Side-chain replacements in a nanobody against a bacterial HMA domain

The starting design is a 123-residue nanobody, modelled with its framework face and CDR loops against the HMA domain of a bacterial protein. Computation, not experiment, supplies every structure here and every judgment of whether a change strengthens, weakens or maintains binding.

Target: MAAPITYRLHVDGLSCPFCAYGLEKKLGEVDGVQSLETNIKDGTVTVTMKDGAPLSEVSAKQAVKAAGFSLRKLEPVQSAPAGQTK

Starting design: QVQLVESGGGLVQAGGSLRLSCAASESTFSFDEMGWFRQAPGPEREFVATIYTSDGRTYYRNSVKGRFTISRDNAKNTVYLQMNNMKPEDTAVYYCAAERSLSSSSSGYEFYWGQGTQVTVSS

Numbering runs sequentially along each chain and follows no antibody scheme. The target's helical Phe18 lies at the centre of the interface, among the binder's Glu33, Phe37, Phe47, Ala97, Glu99 and Phe111. The binder's CDR2 covers the target's Ser15, Cys16 and Pro17, while its Phe37, Phe111 and Trp113 meet the target's Tyr21. Toward one edge, the binder's Arg61 and Asn62 reach the target's Gly68, with Asn62 also hydrogen bonding to Ser70. All replacements are in the binder, and each mutant is made from and compared with the working design, the best one so far.

The first mutant combines Thr50Ile and Tyr59His in CDR2. Thr50 rests against the target's Cys16, and Tyr59 against Ser15 and Cys16. The predicted effect is strongly negative, and the mutant has no reliable placement on the target. Isoleucine may crowd the cysteine, or histidine may cover it less well than tyrosine, but the two effects cannot be separated.

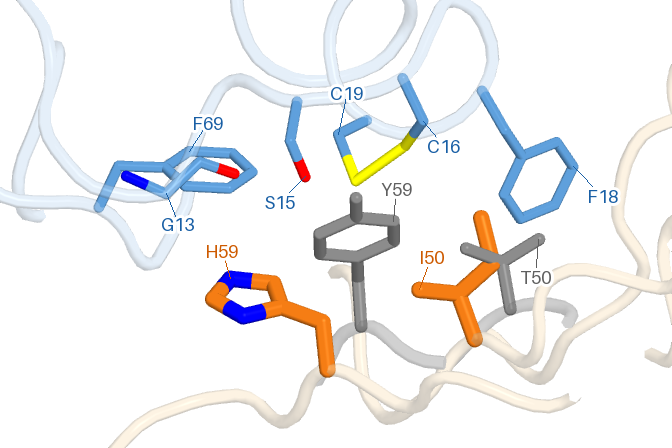
Thr50Ile and Tyr59His near the target's Ser15, Cys16, Phe18 and Cys19, with old side chains in gray, new ones in orange and target residues in blue. In every panel, a dashed line is a polar contact in that particular model; the text follows the consensus of the predictions, so the two can differ.

Ala97Arg and Tyr109Gly alter CDR3, where Ala97 touches the target's Phe18 and Tyr109 lies on Pro17. Together they are predicted to be very damaging, leaving the binding geometry uncertain. A long, charged arginine probably fits poorly beside the phenyl ring, and glycine removes the side chain covering the proline. Either could be responsible.

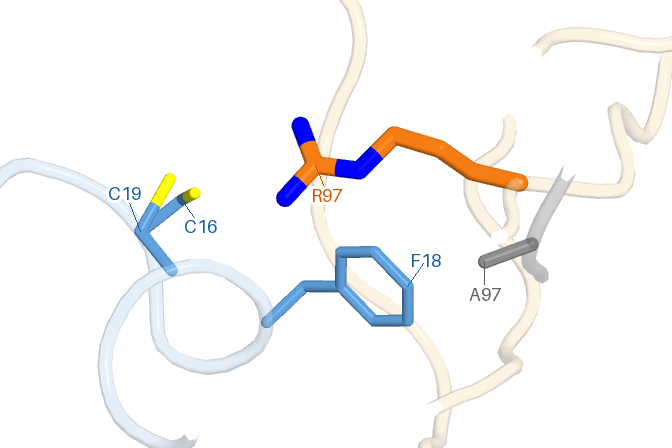
Ala97Arg beside the target's Cys16, Phe18 and Cys19.

Thr50Asn changes a contact with the target's Cys16 and comes with Ala98Pro, at a CDR3 residue that only grazes Phe18. This mutant is predicted to be highly deleterious, and no convincing complex emerges. The polar amide may suit the largely nonpolar surroundings poorly, or proline may distort the base of CDR3.

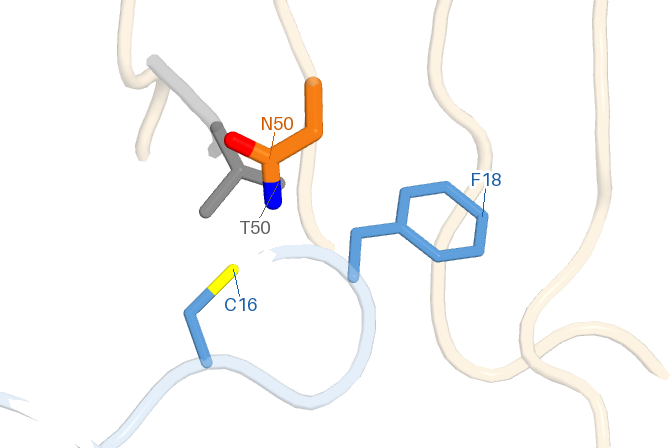
Thr50Asn with the target's Cys16 and Phe18.

Gly35Leu adds a side chain at a CDR1 position that just brushes the target's Phe18. On its own, it has a large negative predicted effect, and the nanobody no longer docks convincingly. Glycine probably leaves room for the target's ring, and leucine would compete for that space.

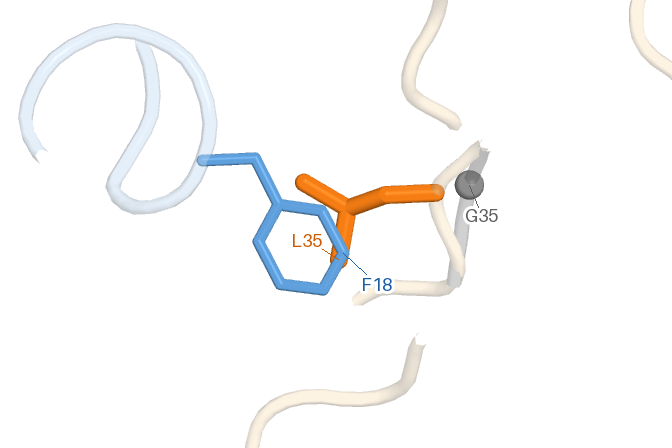
Gly35Leu near the target's Phe18, with the mutant superimposed on the working design's pose.

Thr50Arg, also made alone, replaces the short side chain next to the target's Cys16. It is predicted to be severely damaging, with no dependable bound arrangement. The likely difficulty is fitting a long, charged group into a confined spot with no acidic target residue to receive it.

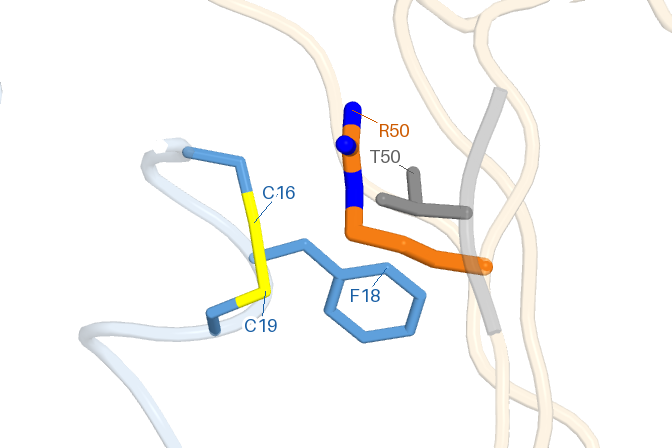
Thr50Arg near the target's Cys16, Phe18 and Cys19.

The next mutant pairs Thr50Ser with Glu99Leu. Thr50 contacts the target's Cys16, and Glu99 in CDR3 lies against Pro17 and Phe18. The predicted effect is positive, and both replacements enter the working design. Ser50 now touches Phe18 instead of Cys16, Leu99 keeps the glutamate's partners, and the binder's Glu33 gains contact with Cys16. Leucine plausibly suits the two nonpolar rings better than a carboxylate does, and serine may ease the fit, though neither is tested alone.

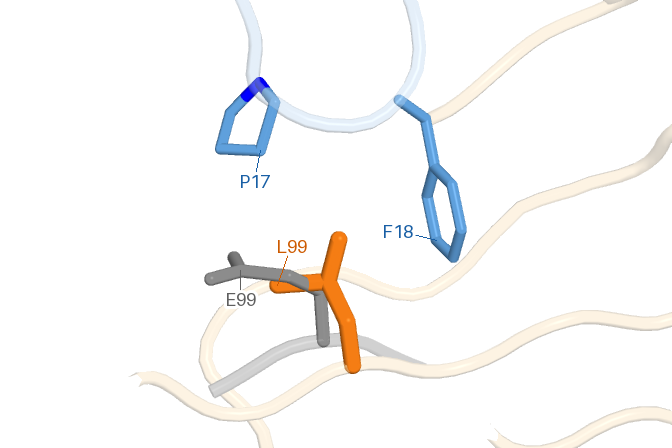
Glu99Leu against the target's Pro17 and Phe18.

Glu33Tyr and Tyr52Arg come next. Glu33 in CDR1 touches the target's Cys16, Pro17 and Phe18 and hydrogen bonds to the Phe18 backbone. Tyr52 in CDR2 covers Cys16 and Pro17 and bonds to the Ser15 backbone. The pair is predicted to be strongly deleterious, and the model cannot settle on a complex. The carboxylate may matter because it accepts a hydrogen bond near the start of a helix, where backbone NH groups lack partners, but the loss of the Tyr52 ring could also contribute.

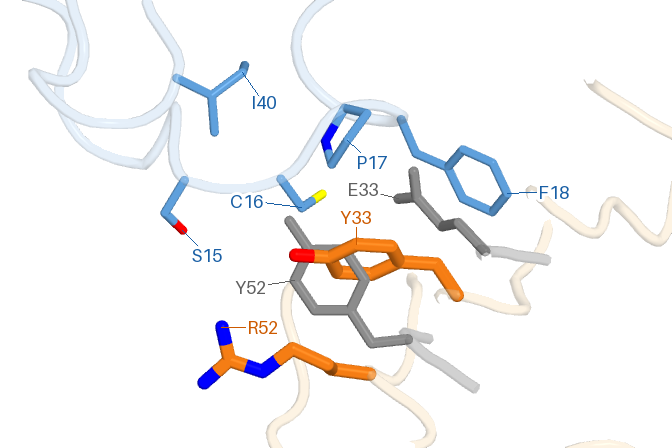
Glu33Tyr and Tyr52Arg around the target's Ser15, Cys16, Pro17 and Phe18.

Glu33Ser shortens the residue bonded to the target's Phe18 backbone, while Tyr109Ile replaces a ring lying on Pro17. A large negative effect is predicted, and the nanobody's position becomes uncertain. Serine may be too short to make the glutamate's bond, and isoleucine lacks a flat face for the proline.

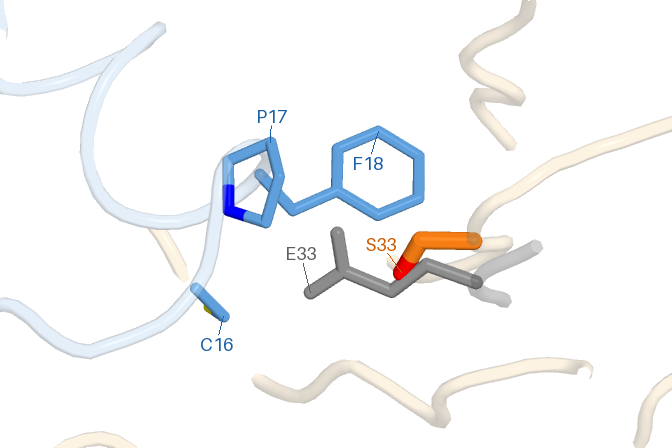
Glu33Ser beside the target's Cys16, Pro17 and Phe18.

Tyr59Phe removes only the hydroxyl from a ring that now touches the target's Ser15, Cys16 and Cys19. This replacement is predicted to be beneficial and is carried forward. Phe59 contacts the same residues, so the contacts alone do not explain the gain. One possibility is that the hydroxyl gives up water on binding without finding a good partner.

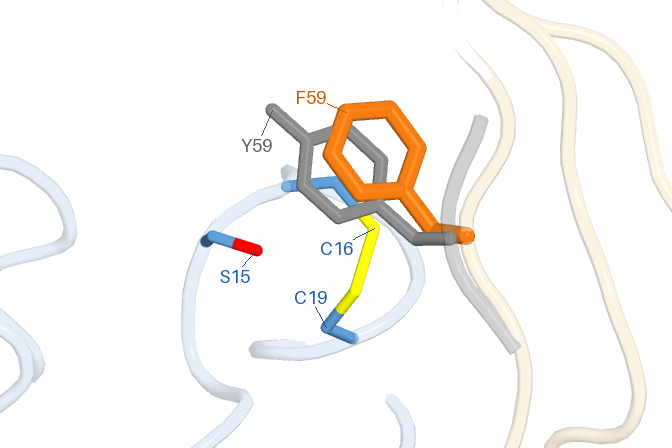
Tyr59Phe against the target's Ser15, Cys16 and Cys19.

Glu33Ile removes the carboxylate at the target's Phe18 backbone, and Phe59Tyr restores the hydroxyl near Ser15 and the cysteines. The combination is predicted to be very damaging and yields no trustworthy pose. Apart from Ile33, this is the previous working design, which does dock, so the loss of the pose points to position 33. Isoleucine offers nonpolar contact, but its side chain cannot accept a hydrogen bond.

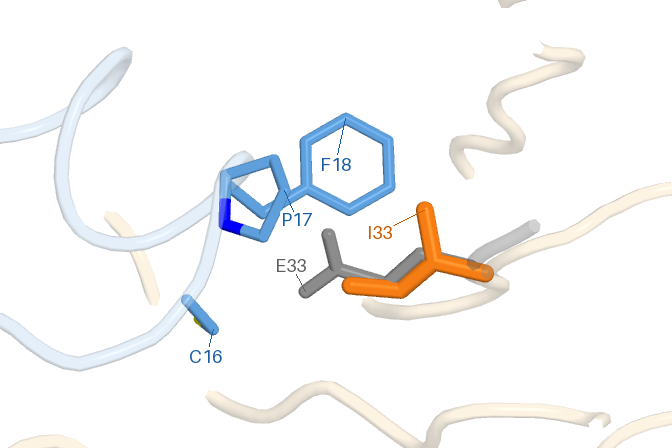
Glu33Ile near the target's Cys16, Pro17 and Phe18, overlaid on the working design's pose.

Glu33Phe is tried together with Tyr52Arg. Both original residues touch the target's Cys16 and Pro17, and Glu33 also holds the Phe18 backbone. The predicted effect is sharply negative, with no clear binding mode. Phenylalanine adds bulk and cannot make the glutamate's bond, although arginine in place of the Tyr52 ring remains a possible cause too.

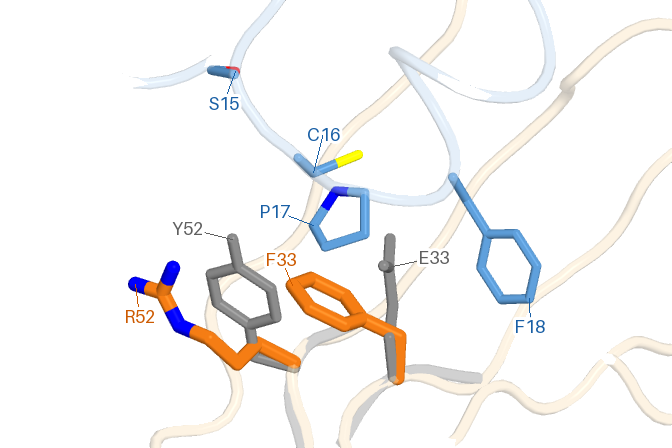
Glu33Phe and Tyr52Arg by the target's Ser15, Cys16, Pro17 and Phe18, shown on the working design's pose.

Glu33Met and Gly35Met change two CDR1 positions, one bonded to the target's Phe18 backbone and the other in marginal contact with that residue. They are predicted to be highly deleterious, and the complex is poorly defined. Methionine has roughly the reach of glutamate without its carboxylate, and at position 35 it may intrude on the space for Phe18, as leucine appears to.

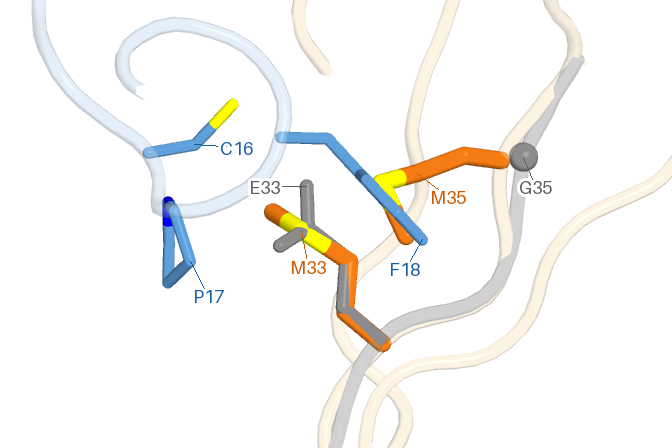
Glu33Met and Gly35Met near the target's Cys16, Pro17 and Phe18, superimposed on the working design's pose.

Another mutant carries Phe29Leu and Phe111Tyr. The binder's Phe29 in CDR1 has no consistent contact with the target, whereas Phe111 in CDR3 lies against the target's Phe18 and Tyr21. The pair is predicted to be advantageous and joins the working design. Tyr111 keeps the same aromatic neighbours, and Leu29 also stays off the target. These contacts do not account for the improvement, which could come from either replacement, perhaps through a subtle change in loop shape.

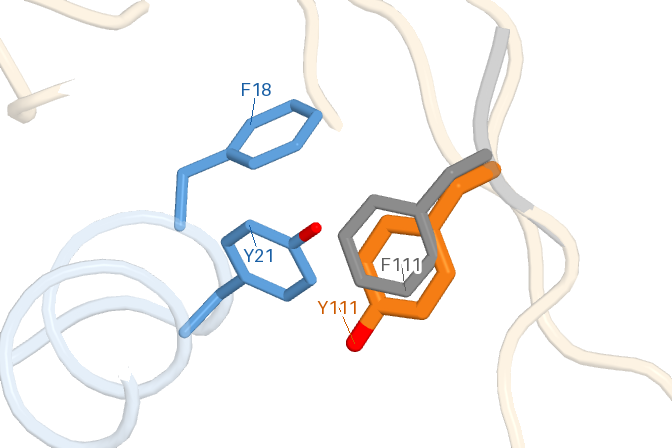
Phe111Tyr against the target's Phe18 and Tyr21.

Glu33Lys reverses the charge beside the target's Phe18 backbone, and Phe59Met replaces the ring over Ser15, Cys16 and Cys19. The predicted effect is strongly negative, and no credible docking remains. Lysine donates hydrogen bonds where glutamate accepts them, and its positive charge should be unwelcome at the start of a helix. The flexible methionine may add to the loss.

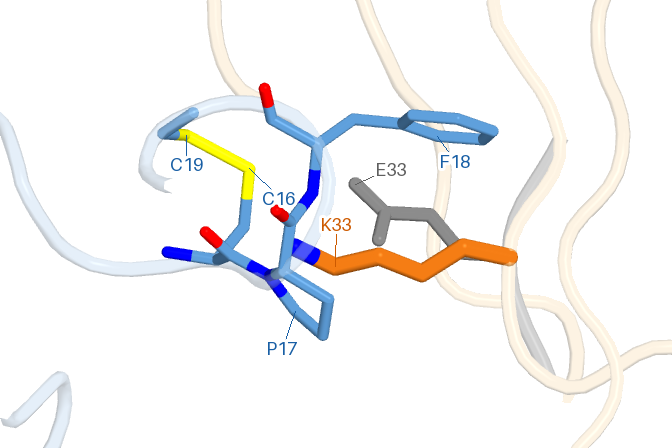
Glu33Lys near the target's Cys16, Pro17, Phe18 and Cys19, laid onto the working design's pose.

Phe59Tyr, at the contact with the target's Ser15 and cysteines, is next combined with Leu99Ile, at the contact with Pro17 and Phe18. This is predicted to be severely damaging, leaving the nanobody without a well-defined position. Earlier designs dock with Tyr59, so suspicion falls on isoleucine, whose branch close to the backbone may fit poorly. This mutant does not isolate it, however.

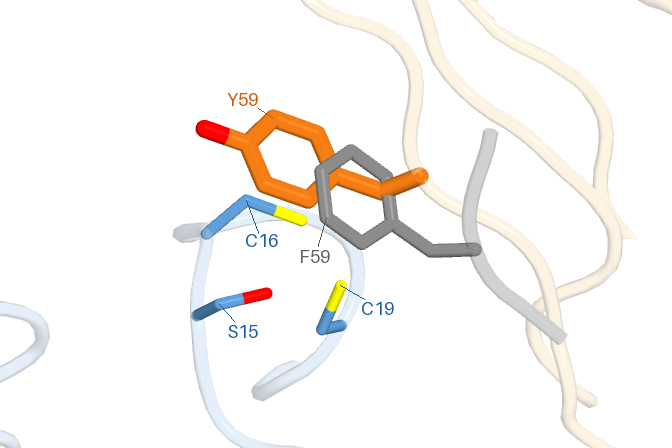
Phe59Tyr with the target's Ser15, Cys16 and Cys19.

Phe59Pro and Tyr109Lys replace two aromatic residues, the first covering the target's Ser15, Cys16 and Cys19 and the second covering Pro17. The mutant is predicted to be strongly deleterious, though it still docks. Pro59 reaches the cysteines but not Ser15, and Lys109 makes no lasting contact. The binder's Arg57 gains a hydrogen bond to the Ser15 backbone, while its Glu44 loses contact with the target's Glu29. The new bond apparently cannot make up for the reduced aromatic coverage.

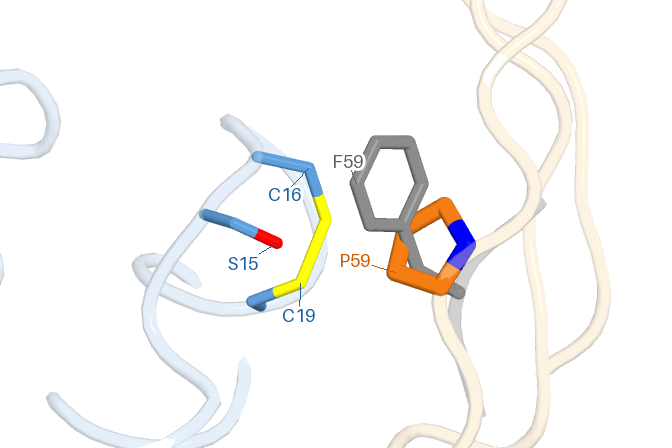
Phe59Pro beside the target's Ser15, Cys16 and Cys19.

Ser50Arg alone replaces the small residue touching the target's Phe18. Its predicted effect is large and negative, with no reliable complex. Arginine here now has the same outcome in two backgrounds, which supports the inference that the site has little room for a long, charged side chain.

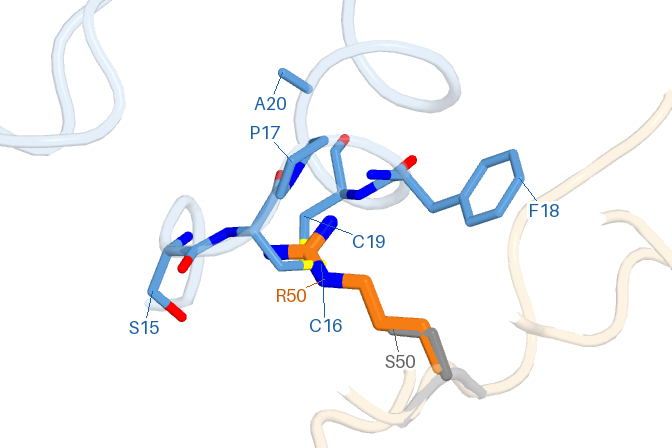
Ser50Arg near the target's Cys16, Phe18 and Cys19, overlaid on the working design's pose.

The best design overall carries Phe29Leu, Thr50Ser, Tyr59Phe, Glu99Leu and Phe111Tyr. It is predicted to bind far better than the starting design, and its interface is modelled with confidence.

Final design: QVQLVESGGGLVQAGGSLRLSCAASESTLSFDEMGWFRQAPGPEREFVASIYTSDGRTFYRNSVKGRFTISRDNAKNTVYLQMNNMKPEDTAVYYCAALRSLSSSSSGYEYYWGQGTQVTVSS

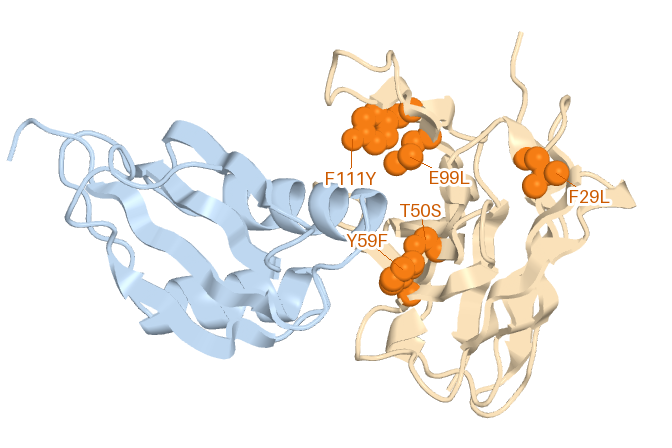
The whole final complex, with the target in pale blue, the binder in pale orange and the side chains that differ from the start as orange spheres.

The predictions favor a binder that surrounds the target's Phe18 with nonpolar surface while leaving its ring room. That means Phe37, Phe47, Leu99 and Tyr111 alongside the small Gly35, Ser50 and Ala97. They also favor keeping Glu33 to hydrogen bond to the Phe18 backbone, since every mutant lacking it fares much worse, although each carries a second replacement. Aromatic binder residues suit the surrounding target surface: Phe59, preferred to tyrosine, over Ser15 and the cysteines, Tyr52 and Tyr109 on Pro17, and Trp113 on Tyr21.

At the edge of the final model, the binder's Arg61 bonds to the backbone of the target's Ala66 and Ala67, and its Asn62 to Gly68 and Ser70, while its Glu44 sits near the like charge of the target's Glu29. None of these positions is varied, so their importance is untested. The clearest things to avoid, according to the predictions, are bulk at binder position 35, arginine at 50 and loss of the carboxylate at 33. Paired replacements also argue, less firmly, against arginine at 52 or 97, isoleucine at 99, and removing the rings at 59 and 109.